# Nanobody design against a Betaproteobacteria STAS domain-containing protein

Target, a STAS domain-containing protein: MAELVQFNVAERITEIANKWHVYGNVLVDNANLILNHSATFKMNGEIEVDFSGVDNVDTSALSLMLEWQRRAVAASCKIKFTNLPANLSSLADLYGIQDFIPLSFH

Starting nanobody, numbered sequentially: QWQLVESGGGLVQAGGSLRLSCTASGFTFSDYIMGWYRQTAGNEREWVALIRPGGSTVYADSVKGRFTISRDNAKNTVYLQMNSLKPEDTAVYYCTAHRLDESRGELDLYWGQGTPVTVSS

All structures and binding outcomes here are computed, not measured.

## CDR1 and CDR3 around the target's Tyr95 and Phe100

The predicted effect of editing the binder's His98 to Trp, in CDR3, is weaker binding. His98 rests against the target's Thr59 and Tyr95 and hydrogen-bonds to both. The variant yields no reliable pose, perhaps because an indole is too large here and cannot reproduce both bonds.

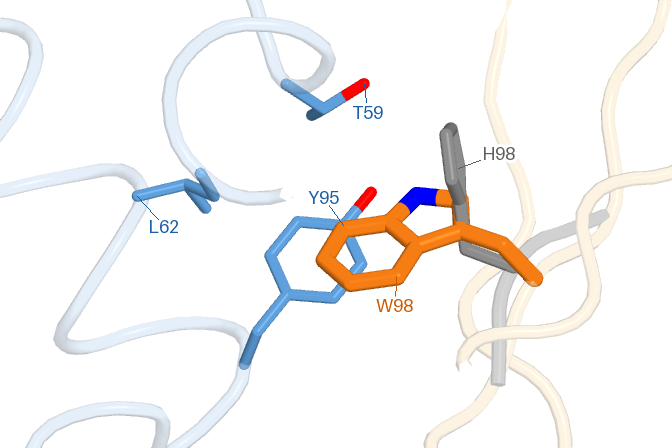
His98 to Trp, overlaid on the starting pose, with the old side chain gray, the new one orange, and target Thr59, Leu62 and Tyr95 blue. Here and below, any dashes link polar atoms that lie close in one sampled model; only those that persist from model to model count as bonds in the text.

With Ile33 to Leu in CDR1, the target is predicted to be engaged about as well as by the incumbent, still the starting design. Both isomers lie against the target's Leu94 and Tyr95, suggesting that this hydrophobic patch accepts either branching pattern.

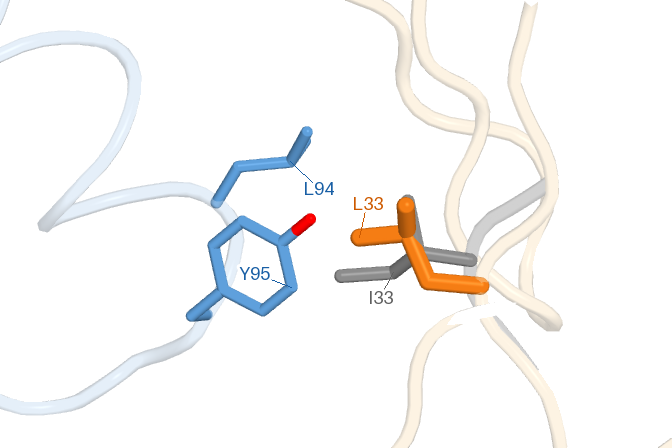
Ile33 to Leu, beside target Leu94 and Tyr95.

For Glu102 to Val in CDR3, estimated affinity is close to the incumbent's. Both residues touch the target's Phe100, so removing the charge beside that ring is apparently not enough.

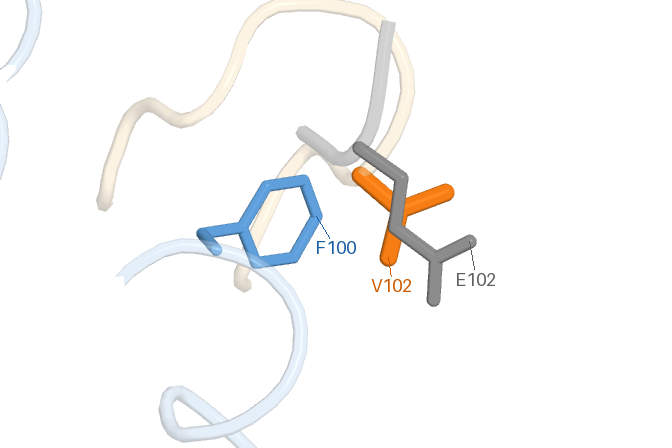
Glu102 to Val, beside target Phe100.

Swapped in together, the CDR3 edits His98 to Thr and Gly105 to Tyr leave modelled binding essentially unaltered. Thr98 keeps a hydrogen bond to the target's Tyr95 but loses Thr59, while Tyr105 adds packing against the target's Leu66, Arg70 and Phe100. A loss and a gain may be cancelling, and the pair is not kept.

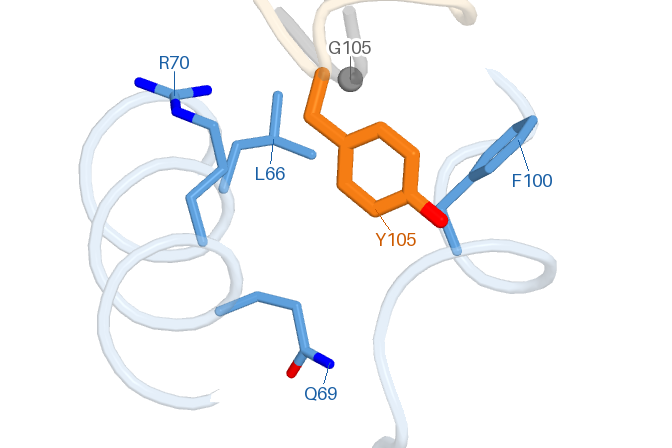
Gly105 to Tyr in the paired variant, with target Leu66, Gln69, Arg70 and Phe100.

His98 to Ala looks like a step backward in the predictions. A methyl group cannot replace the hydrogen bonds to the target's Thr59 and Tyr95, and no dependable pose emerges. With both larger and smaller residues faring worse, histidine's size and polarity seem well matched to this spot.

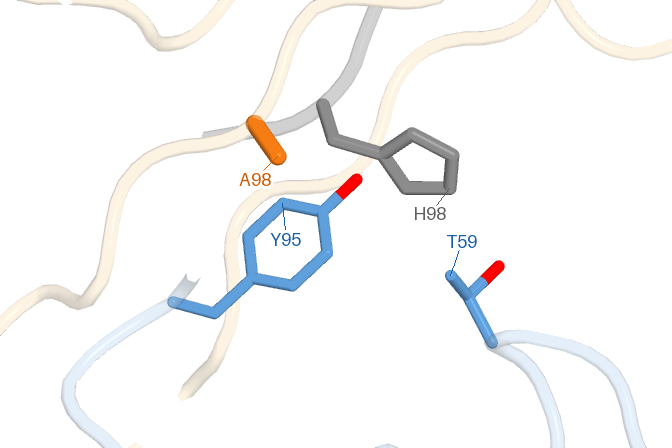
His98 to Ala, with target Thr59 and Tyr95.

## The loops facing the target's Arg70, Leu94 and Phe100

With Gly105 to Tyr alone, the nanobody is expected to bind more tightly. The backbone hydrogen bond to the target's Arg70 survives, and the new ring lies along Leu66, Gln69 and Arg70, helix surface that glycine has no side chain to cover. The binder's Leu100 also meets target Leu66, while its Glu106 leaves Arg70. The added packing probably explains the gain, and this variant becomes the incumbent.

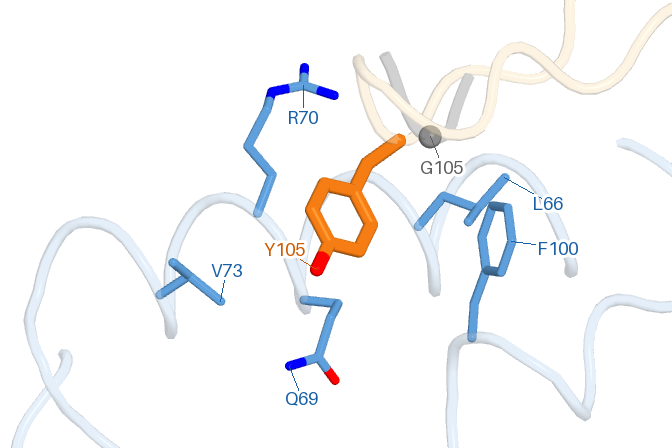
Gly105 to Tyr, with target Leu66, Gln69, Arg70, Val73 and Phe100.

Editing the binder's Tyr105 to Leu is predicted to make binding neither stronger nor weaker. Leucine keeps the backbone bond to the target's Arg70 but trades the helix packing for Phe100. The binder's Leu100 loses target Leu66, and its Arg52 gains a hydrogen bond to the backbone of target Asp93. An aromatic ring seems dispensable, though Tyr105 stays.

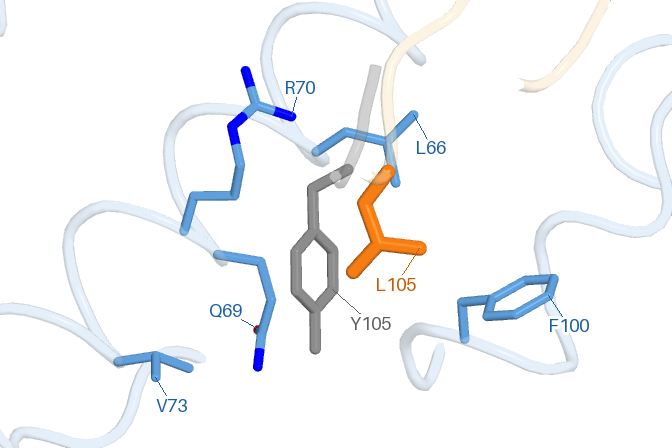
Tyr105 to Leu, with target Leu66, Gln69, Arg70 and Phe100.

With Arg104 to Thr in CDR3, predicted engagement is worse than the incumbent's. Arg104 makes a backbone hydrogen bond to the target's Arg70, and the variant cannot be placed with confidence. The contacts do not explain this, since threonine could offer the same backbone bond.

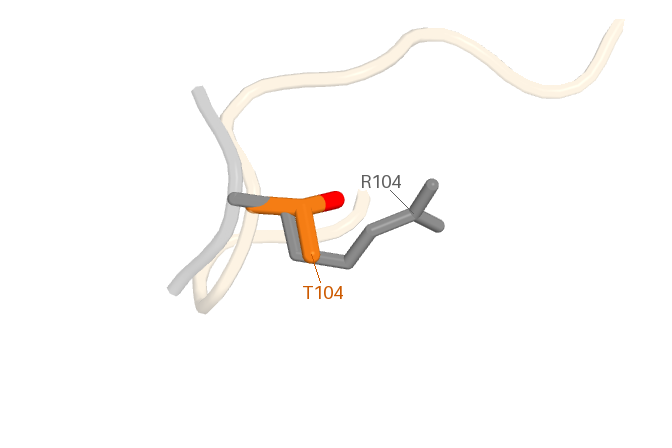
Arg104 to Thr, with no target residue near enough to draw.

The Ile33 to Trp variant's affinity is estimated to be lower than the incumbent's. Isoleucine sits against the target's Leu94 and Tyr95, whereas tryptophan gives no trustworthy pose. Since leucine is tolerated, excess bulk is a plausible cause.

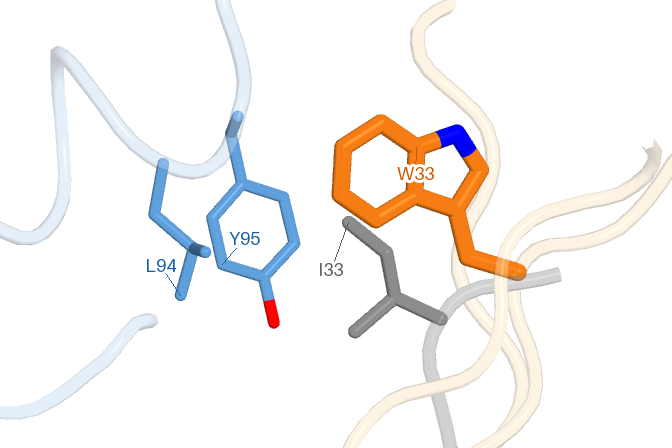
Ile33 to Trp, with target Leu94 and Tyr95.

Swapped into the incumbent, Glu102 to Ile greatly boosts predicted binding. Like glutamate, isoleucine contacts the target's Phe100, but it is nonpolar and one carbon larger than valine, so it may cover the ring better than either.

The interface also shifts. The binder's Leu107 gains packing and a backbone hydrogen bond with target Ser63, and its Arg52 bonds to the backbone of target Asp93. Its Tyr37 and Leu100 lose packing on target Asp58 and Leu66, respectively, and its Trp47 loses a bond to the backbone of target Val57. Ile102 is carried forward.

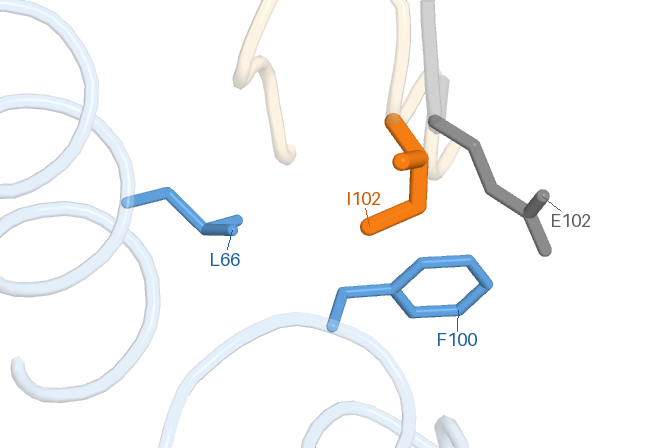
Glu102 to Ile, with target Leu66 and Phe100.

## CDR2 and the flanks of CDR3

Leu109 to Asp, late in CDR3, looks like a large step backward in the modelling. Leucine only grazes the target's Thr59, and aspartate finds no lasting partner. The contacts lost with Ile102 return, but the binder's His98 loses its bond to target Tyr95, and its Leu107 leaves target Ser63. A charge here may unsettle the loop.

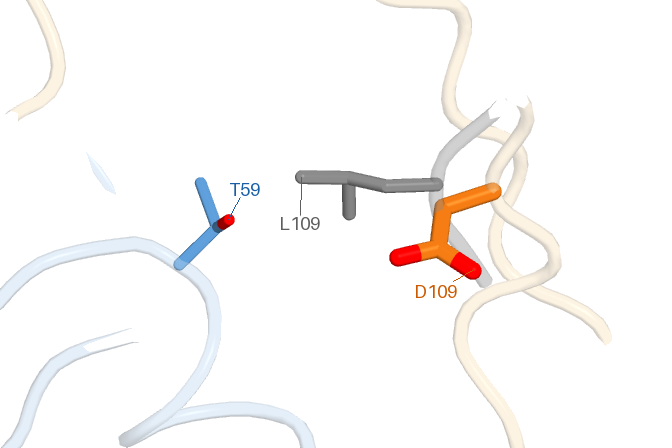
Leu109 to Asp, near target Thr59.

With Val58 to Thr in CDR2 and Tyr105 to Gly, the nanobody is expected to bind far more loosely. In the incumbent, Val58 touches the target's Leu94 and Tyr105 covers its Leu66, Gln69 and Arg70; the variant has no reliable pose. Losing the ring plausibly matters, given the earlier single edit, but the polar threonine's share is unknown.

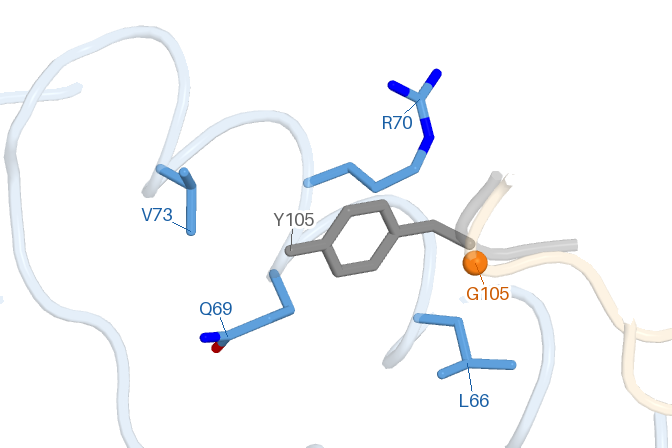
Tyr105 to Gly, with target Leu66, Gln69, Arg70 and Val73.

The effect of Leu50 to Tyr in CDR2 with Leu100 to Trp in CDR3 is predicted to be much weaker binding. Position 50 moves from the target's Leu94 and Tyr95 to Thr59, Leu91 and Leu94. Trp100 presses on the target's Tyr95, where leucine only brushes Leu66, Tyr95 and Ile97. The framework even gains hydrogen bonds to target Asp58 and Asn30, so the contacts offer no clear explanation, and neither edit can be singled out.

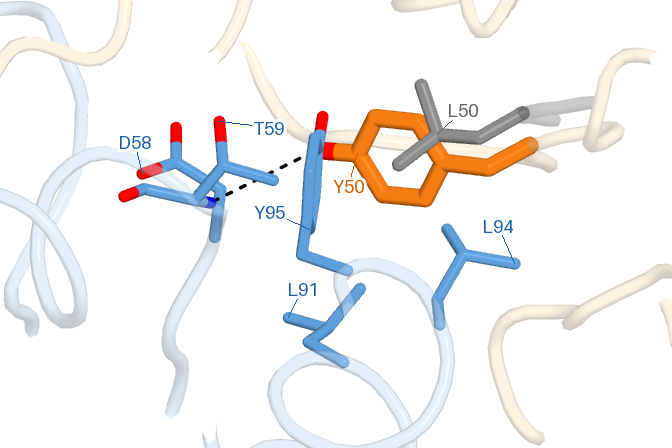
Leu50 to Tyr, with target Asp58, Thr59, Leu91, Leu94 and Tyr95.

With Leu100 to Lys alone, the target is predicted to be engaged worse than by the incumbent. Lysine replaces leucine's light contacts with packing on the target's Tyr95 and a hydrogen bond to its backbone. Placing a charge near the target's nonpolar Leu66 and Ile97 may cost more than that bond returns.

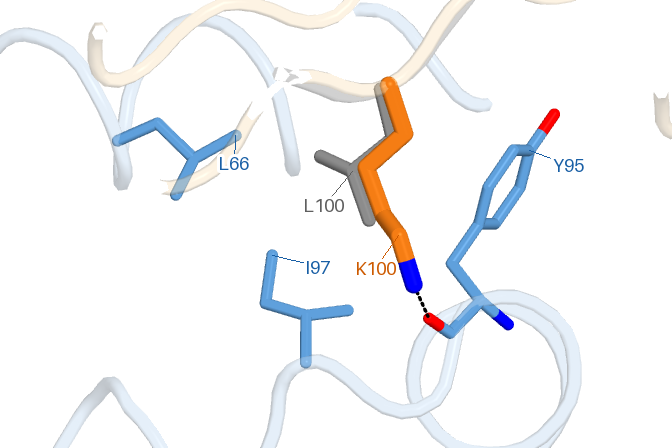
Leu100 to Lys, with target Leu66, Tyr95 and Ile97.

## CDR3 and CDR1 along the target's helices

For Leu107 to Ser with Leu109 to Phe, both in CDR3, estimated affinity is higher than the incumbent's. Ser107 gives up leucine's packing on the target's Thr59, Ser63 and Tyr95, and bonds to Ser63 through its side chain instead of its backbone. Phe109 settles against the target's Ser60, where leucine only skims Thr59. The binder's framework Tyr37 gains hydrogen bonds to target Asp58 and the Thr59 backbone. Either edit or both could be responsible, and both are kept.

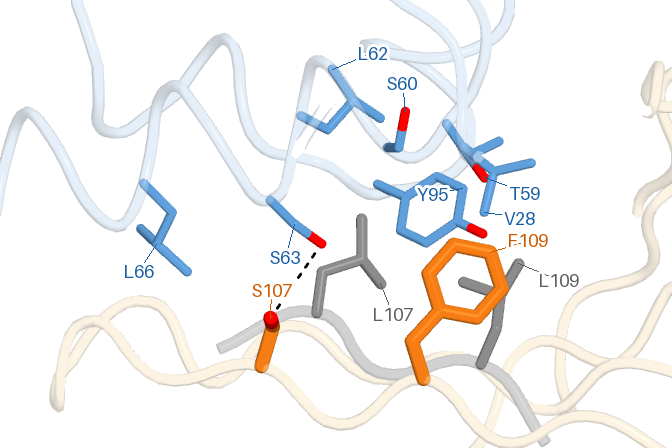
Leu107 to Ser and Leu109 to Phe, with target Thr59, Ser60, Ser63 and Tyr95.

Introduced together, Ile33 to Phe and Tyr105 to Trp severely impair computed binding. Both keep their target partners: Leu94 and Tyr95 for position 33, and Leu66, Gln69 and Arg70 for 105. However, the binder's Tyr37 loses its two new bonds, and its Leu50 leaves target Thr59. The larger rings may displace the binder, which would fit the Trp33 result, but neither edit is isolated.

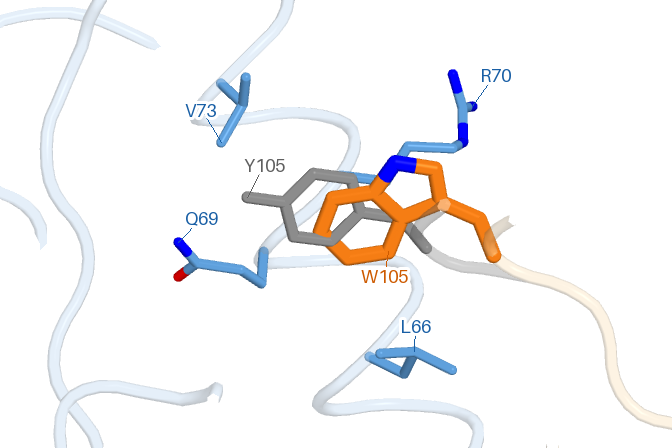
Tyr105 to Trp, with target Leu66, Gln69, Arg70 and Val73.

## The whole interface

The best design carries Glu102 to Ile, Gly105 to Tyr, Leu107 to Ser and Leu109 to Phe. It is predicted to bind far better than the start, with a confidently modelled interface.

Final sequence: QWQLVESGGGLVQAGGSLRLSCTASGFTFSDYIMGWYRQTAGNEREWVALIRPGGSTVYADSVKGRFTISRDNAKNTVYLQMNSLKPEDTAVYYCTAHRLDISRYESDFYWGQGTPVTVSS

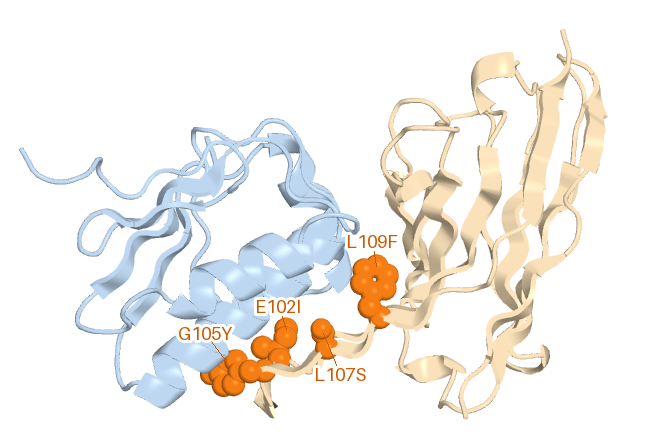
The final complex, with the target pale blue, the binder pale orange and the changed side chains as orange spheres.

The predictions favor hydrophobic cover around a polar centre. Binder position 102 does best with isoleucine, against the target's Ile97 and Phe100, and position 105 with tyrosine or leucine, near its Arg70. At the centre, the binder's His98 bonds to target Ser63 and Tyr95, while Ser107 and Phe109 are favored as a pair, facing target Ser63 and Ser60. Aliphatic binder residues at 33, 50 and 58 surround target Leu94, and Leu100 meets target Leu66 and Tyr95. The framework's Tyr37, Arg45, Trp47 and Trp111, all untested, hold the target's loops around Val28, Asp29 and Asp58.

The predictions argue against replacing the binder's His98, and against tryptophan at 33, lysine at 100, threonine at 104, glycine at 105 and aspartate at 109. They also disfavor paired aromatic enlargements at 50 and 100, or at 33 and 105.